Side-chain replacements in a nanobody against a Bacteroidota protein

The target is a dinitrogenase iron-molybdenum cofactor biosynthesis domain-containing protein from unclassified Bacteroidota.

Target sequence: MSIIGITTTLNNIEKGYVDLSFGRCEYFLILNTEKTSFEFYENIYKKNKDNAGIDSIEFLKQKGVDMIITGNIGSKVMECIDRYKIRLIIAKENNLKLDNIIKKLKLN

Starting nanobody, numbered sequentially along the chain: EVQLVESGGGLVQTGDSLRLSCAASGSISGRIASAWFRQAPGKQRELVARVIGGDSTKYADFAKVRFTISRDTAKQTVYLQMSSLRPEDTAVYYCAVVDLYGPYWGQGTQVTVSS

In silico complex, binder last:
């Protein structure tokens, strides 16, 4: 089973984009690749003074995420990602639409 | 420009095994998914096997027992191990890889299985 976590700007597949801020993104999108289902979660950590990134990575770990699609990642979060053996996909542009990513995963 | 290159195809006899390889000519930013497709003469292209995310695999019914998809992340290579080949497996086999910027497709490698 593989579960992909994506940091997103909106809780909407058609209108949302990858959010390049890992710990201070607006939402997390959780994709279960075996069940072809998805779920959005509001990022409740985005306004924390400290440890927003650490809290975010622990949240994703608890959801069983084994691949993350996001943007900027701090060194402390990167260490967690390596220790948890989570695969990391780094977006460098803020124009990556969620529905395009979902379509690409169908491989037609 | 990134290009995928398949190798390992050829002419074999019924019952033989082949291992197809797919390598990138350049760097692909993070691989979200990898797959093998095939197209026989006069037929539509069809999925053989895919891997998404960490280890989520899917096989076509004809491939579930006889074929195995795998990947070597360090070498940026994806493989298709084919066993117990049959004449109906004769097709051009295509590699596909998905990253954030698009799917990439190879040009295909011919597999021909004689009686």
């Amino acid at each position: 089973m593989s579960i992909i976590g994506i940091t997103t700007t909106l809780n909407n597949i058609e209108k949302g984009y990858v959010d390049l801020s890992f710990g201070r993104c607006e939402y997390f999108l959780i994709l279960n690749t075996e069940k072809t289902s998805f779920e959005f979660y509001e990022n409740i950590y985005k306004k924390n003074k400290d440890n927003a990134g650490i809290d975010s990575i622990e949240f994703l770990k608890q959801k069983g995420v084994d691949m993350i699609i996001t943007g900027n990642i701090g060194s402390k979060v990167m260490e967690c990602i390596d220790r948890y053996k989570i695969r990391l996909i780094i977006a460098k542009e803020n124009n990556l639409k969620l529905d395009n990513i979902i379509k690409k995963l169908k491989l037609n | 420009e990134v290009q995928l290159v398949e190798s390992g195809g050829g002419l074999v006899q019924t019952g033989d095994s082949l291992r197809l390889s797919c390598a990138a000519s350049g760097s692909i930013s993070g691989r979200i998914a990898s797959a093998w497709f095939r197209q026989a003469p006069g037929k539509q292209r069809e999925l053989v096997a895919r891997v998404i995310g960490g280890d989520s695999t899917k096989y076509a019914d004809f491939a579930k027992v006889r074929f195995t998809i795998s990947r070597d992340t360090a070498k940026q290579t994806v493989y298709l191990q084919m066993s117990s080949l049959r004449p109906e497996d004769t097709a051009v086999y295509y590699c596909a890889v998905v990253d954030l910027y698009g799917p990439y497709w190879g040009q295909g490698t011919q597999v021909t299985v004689s009686s």

All structures and effects on binding come from a structure prediction model, so they are plausible estimates and not measurements.

The first variant combines G54D in CDR2 with L100W in CDR3. In the starting binder, the G54 backbone hydrogen-bonds to target S2, and L100 sits among target I89, A91, L96 and I101. The pair is predicted to bind far worse, with no reliable placement on the target. Tryptophan may be too large for that hydrophobic patch, or aspartate may disturb the close backbone approach, but the two effects cannot be separated.

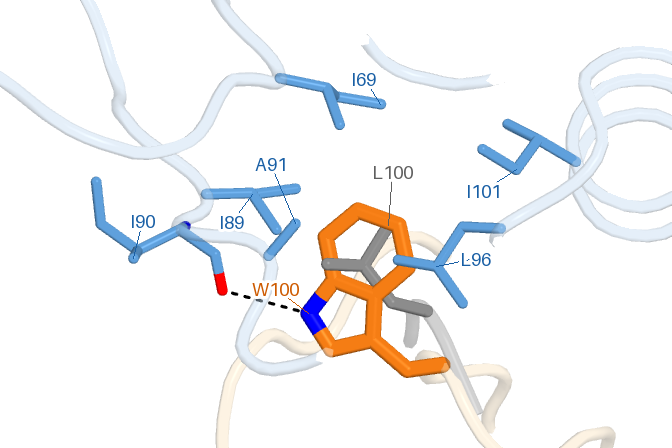
L100W beside target I69, I89, A91, L96 and I101, with the old side chain gray, the new one orange and target residues blue. These views use one predicted model apiece and draw its polar contacts as dashes; a bond that most other predictions lack is treated as absent in the text.

The next variant makes D55E and S56L in CDR2. Binder D55 lies near the like-charged target D66, while S56 rests against target S2 and hydrogen-bonds to T33. Computed binding drops sharply, and the arrangement of the complex becomes uncertain. Leucine cannot supply serine's hydroxyl, and glutamate keeps the negative charge on a longer arm, so either could contribute.

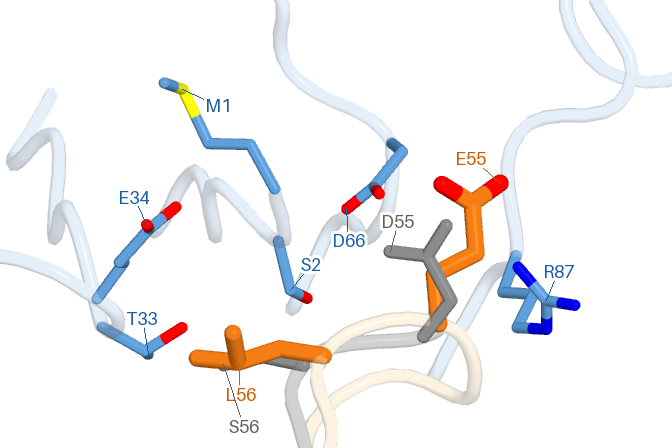
D55E and S56L with target M1, S2, T33, D66 and R87.

G53F replaces a CDR2 glycine that only grazes target S2, I4, M67 and R87. This replacement is expected to hurt greatly. No dependable complex emerges, which suggests that the loop lacks room for a ring or needs a backbone shape that glycine adopts easily.

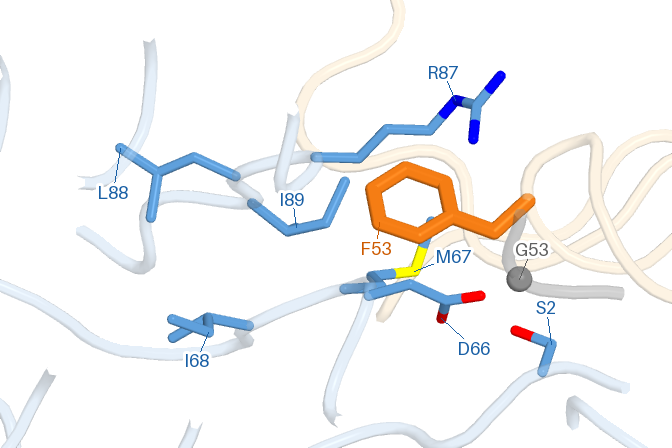
G53F, laid onto the earlier design's pose, near target S2, M67, R87 and I89.

In CDR1, A33M replaces an alanine that just reaches target L107. The variant is predicted to bind better and becomes the best design so far, so M33 is carried forward. The methionine lies against target L105 and L107, probably filling hydrophobic space that alanine leaves open. Elsewhere, binder P103 meets target L107, the G54 backbone bonds to target D66, and D55 is no longer close to that acid. Binder R50 gives up its contacts with target K106 and L107.

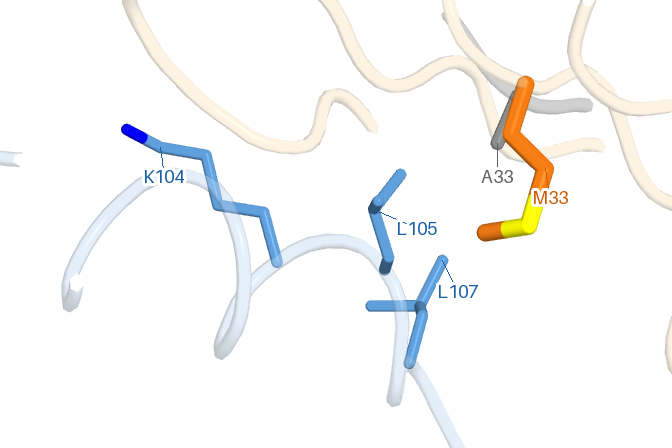
A33M with target K104, L105 and L107.

G53F is then made in the M33 design, where the glycine lightly contacts target S2, I4, D66, M67 and R87. Computed binding falls far below that of the best design so far. Again the binder has no reliable placement, so the obstacle seems to be independent of the change at binder position 33.

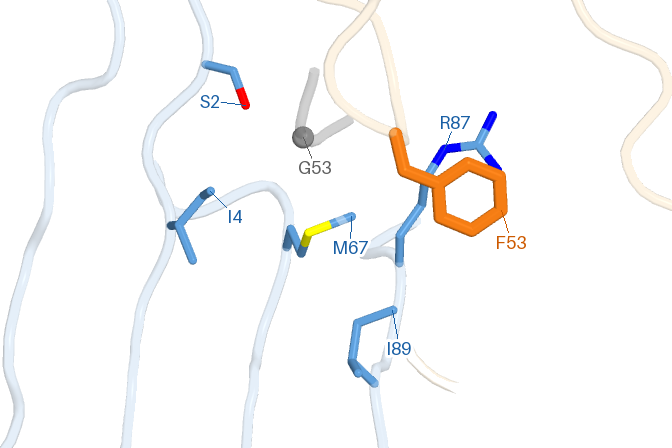
G53F, overlaid on the earlier design's pose, with target S2, I4, M67, R87 and I89.

Another variant pairs I32F with G53F. Binder I32 in CDR1 nestles against target I69 and L105, while G53 skims the surface around target M67. The combination is predicted to bind much worse and yields no trustworthy complex. G53F has that effect alone, so little can be learned about phenylalanine at position 32.

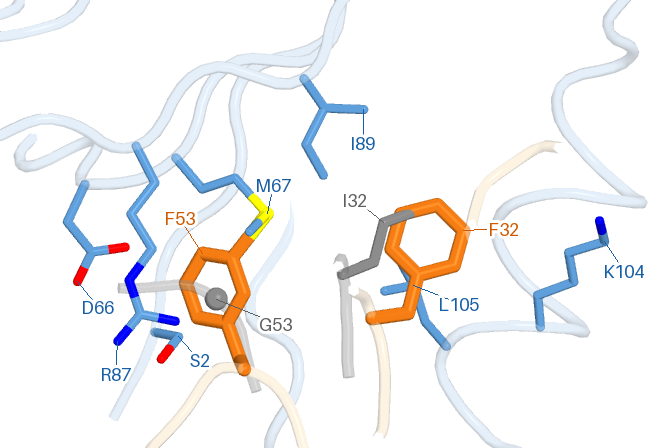
I32F and G53F with target S2, M67, R87, I89 and L105.

Y101W changes a CDR3 tyrosine that leans on target L96. Computed binding goes down. The tryptophan keeps that contact and also reaches target E93, so the contacts do not explain the loss. The larger ring may simply fit less comfortably.

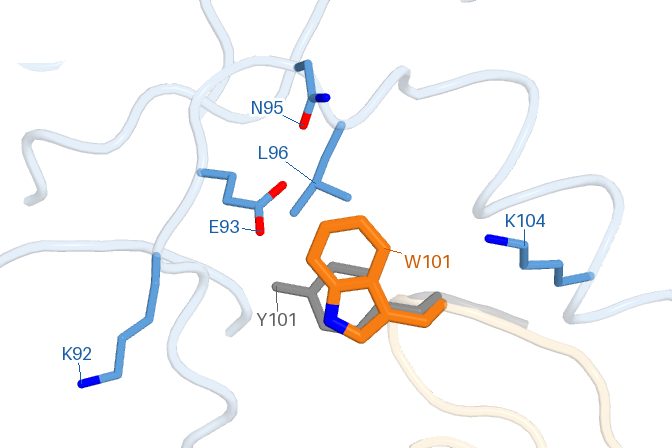
Y101W with target K92, E93, L96 and K104.

Y101R replaces the same tyrosine, the neighbor of target L96, with a positively charged residue. This is expected to hurt. The arginine leaves target L96 and only brushes K104, and the backbone bond from binder G54 to target D66 disappears. Lost packing and a like charge near the lysine are plausible causes, though the tryptophan variant shows that packing alone is not enough.

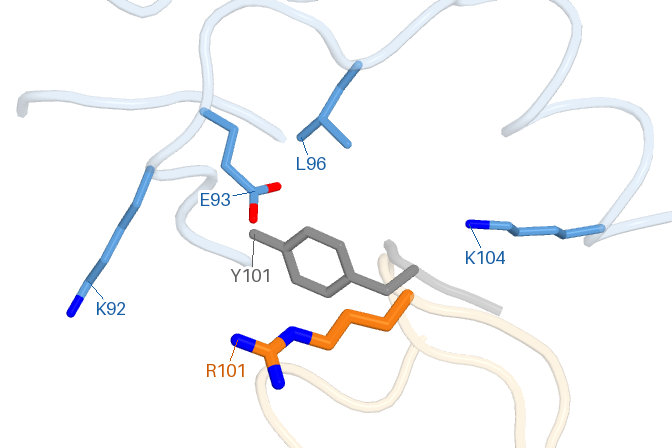
Y101R with target K92, E93, L96 and K104.

G54E and Y101I are introduced together. In the best design so far, the G54 backbone hydrogen-bonds to target S2, D66 and R87, and Y101 contacts target L96. The variant is predicted to bind far worse. E54 forms a salt bridge with target R87, the backbone of binder I101 bonds to target K104, and binder I52 and S56 gain contacts with target S2. However, the glycine's backbone bonds are gone, as is the packing of binder I32 on target I69 and of P103 on target L107. The new contacts apparently do not make up for these losses.

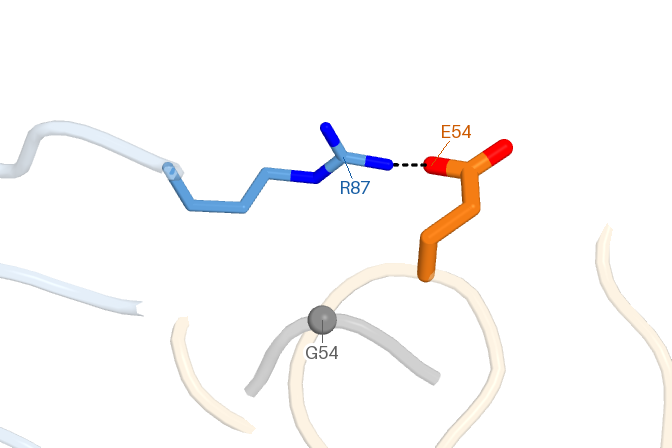
G54E and target R87, with the old binder laid onto the new pose.

S56D places an acid where the binder's serine rests against target M1 and S2. Computed binding decreases. The aspartate keeps both contacts and adds hydrogen bonds to target M1, S2 and T33, but binder I32 comes away from target I69 and L105, and G54 loses its bond to target S2. A local polar gain seems to cost more valuable hydrophobic packing.

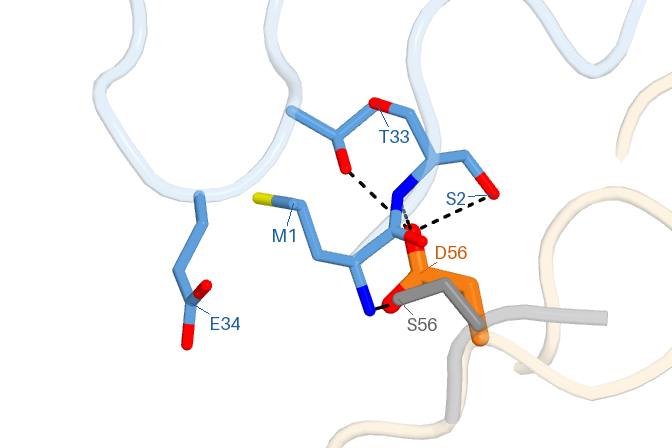
S56D with target M1, S2, T33 and E34.

The next variant joins G54E to D99S, altering the glycine that bonds to target S2, D66 and R87 and a CDR3 aspartate at the edge of target K104. The pair is expected to hurt severely. The binder shifts, with E54 only grazing target R87 and S99 still marginal to target K104. Binder R71 moves away from the like-charged target R87, but P103 loses its hold on target L107. Every variant with an acid at position 54 fares badly, which points to a need for glycine, although each carries a second replacement.

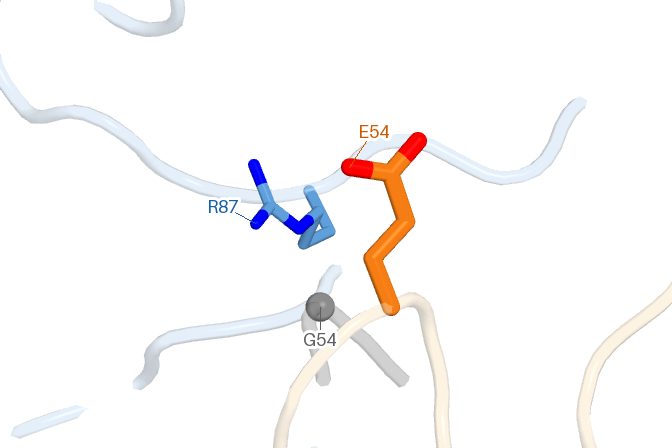
G54E near target R87, with the old binder superimposed on the new pose.

P103S replaces a CDR3 proline that lies against target K104 and L107. The variant is predicted to bind worse. Serine makes only faint contact with either residue, although binder S56 gains a bond to the backbone of target M1. Proline probably offers both a nonpolar surface and a stiffer loop.

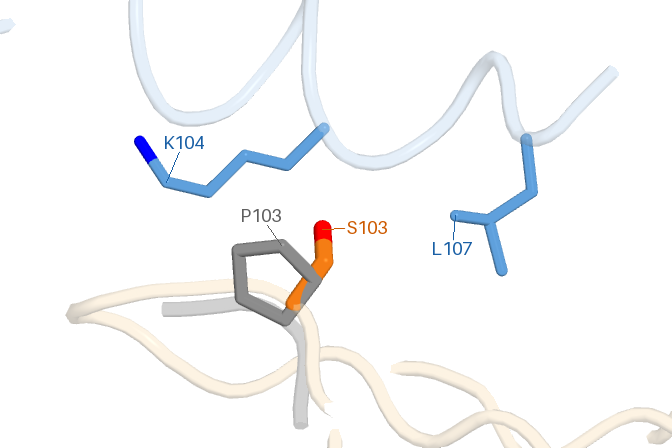
P103S with target K104 and L107.

R50N shortens a CDR2 arginine that now has only slight contact with target T33. Computed binding goes down steeply, and the binder can no longer be placed with confidence. So small a contact does not explain the result. The arginine may support the binder's own loops or its charge balance.

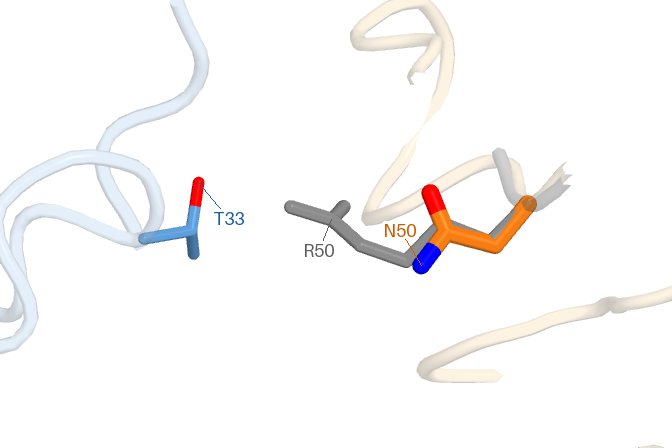
R50N, laid onto the earlier design's pose, near target T33.

I52Q puts a polar side chain in place of a CDR2 isoleucine that contacts target T33 and L105. It is expected to hurt a great deal. Glutamine stays against target T33 and hydrogen-bonds to it, but no longer packs against L105. The site appears to favor isoleucine's nonpolar, branched shape over an added hydrogen bond.

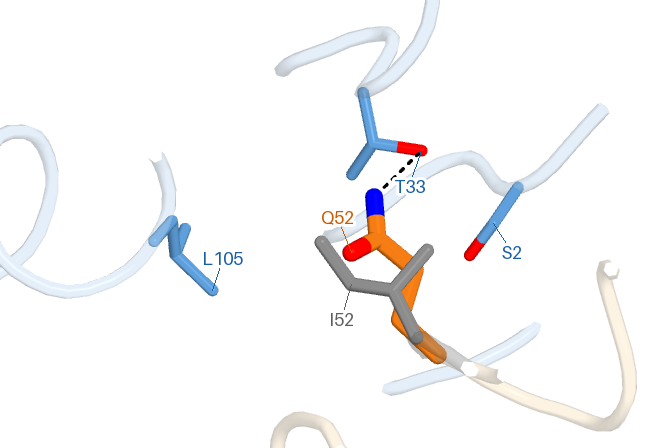
I52Q with target S2, T33 and L105.

S29V alters a CDR1 serine that lightly touches target I89. Computed binding is essentially unchanged, and the replacement is not kept at this step. Valine finds no steady partner on the target, as might be expected at the rim of an interface, and the bond from binder G54 to target D66 is lost without evident cost.

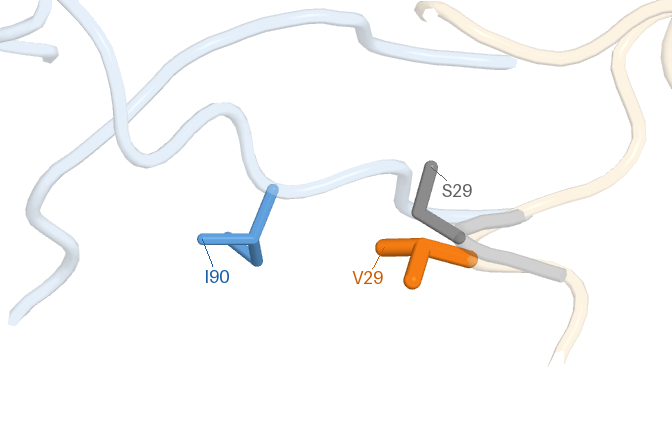
S29V near target I90.

R31Q and D99Q remove a charge from CDR1 and another from CDR3. Binder R31 skims target M67 and I89, and D99 skims target K104. This variant is predicted to bind much worse, with no well-defined complex. Such light contacts do not account for the loss, and one or both replacements may disturb the shape of the loops.

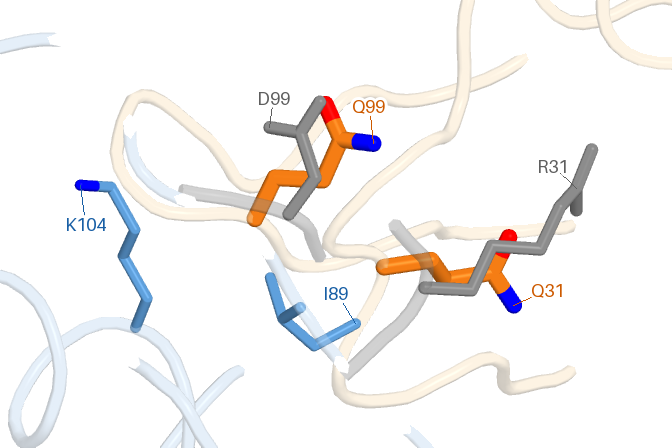
R31Q and D99Q, overlaid on the earlier design's pose, with target I89 and K104.

I52L is combined with P103E. The isoleucine contacts target T33 and L105, and the proline contacts target K104 and L107. Computed binding falls a long way. L52 keeps target T33 but trades L105 for S2, while E103 hardly reaches target L107. Binder S56 and Y101 gain bonds to the target backbone, but I32 loses target I69 and G54 loses its bonds to target S2 and D66. Both replacements give up a target leucine, as earlier ones at these positions do, so both may contribute.

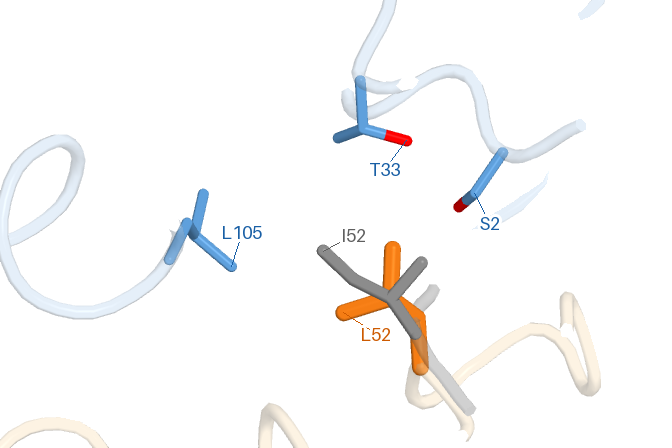
I52L with target S2, T33 and L105.

S29V and R31M are made together in CDR1, where S29 grazes target I89 and R31 grazes target M67 and I89. The variant is predicted to bind better than the best design so far, and both replacements are kept. Their own contacts remain light, V29 with target I89 and I90, and M31 with target M67 and I89. The clearer change is at binder Y101, which now packs against and hydrogen-bonds to target E93 and makes a backbone bond to target K104. Since S29V alone is neutral, the gain likely comes from R31M, by itself or together with valine. An uncharged side chain beside this hydrophobic surface may let the loops settle more favorably.

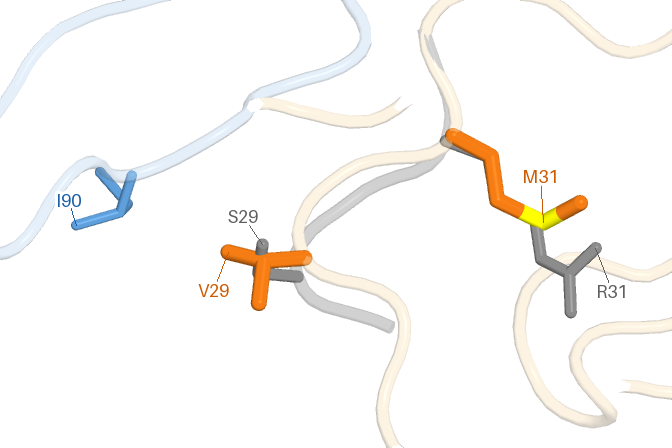
S29V and R31M near target I90.

The best design overall carries S29V, R31M and A33M. It has a confidently modelled interface and is predicted to bind far better than the starting nanobody.

Final sequence: EVQLVESGGGLVQTGDSLRLSCAASGSIVGMIMSAWFRQAPGKQRELVARVIGGDSTKYADFAKVRFTISRDTAKQTVYLQMSSLRPEDTAVYYCAVVDLYGPYWGQGTQVTVSS

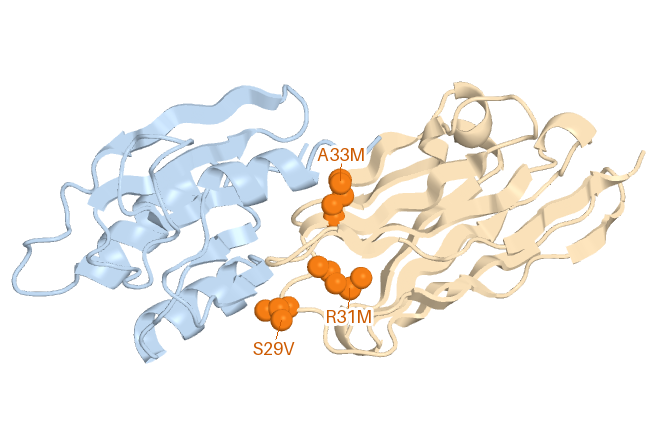
The whole final complex, with the target pale blue, the binder pale orange and the side chains of V29, M31 and M33 as orange spheres.

The predictions favor a binder that covers this target's hydrophobic surface with well-fitted nonpolar side chains. Binder I32 and M33 together cover target I69, L105 and L107, and L100 sits among target I69, I89, A91 and L96. Binder V98 and P103 meet target K104 and L107, while framework F37 and W105 lie against target L107 and N108. Methionine is favored at binder position 33 and, alongside V29, at position 31. Isoleucine is preferred at position 52, next to target T33, and tyrosine at 101, where it combines packing with a hydrogen bond to target E93.

In CDR2, the predictions favor keeping R50 and the small residues G53, G54 and S56. In the final design the G54 backbone bonds to target S2 and D66, and D55 pairs with target R87. The changes to avoid are a bulky ring at binder position 53, an acid at 56 and probably at 54, and polar substitutes for I52 or P103. Added hydrogen bonds or salt bridges are not expected to help when they come at the expense of hydrophobic packing.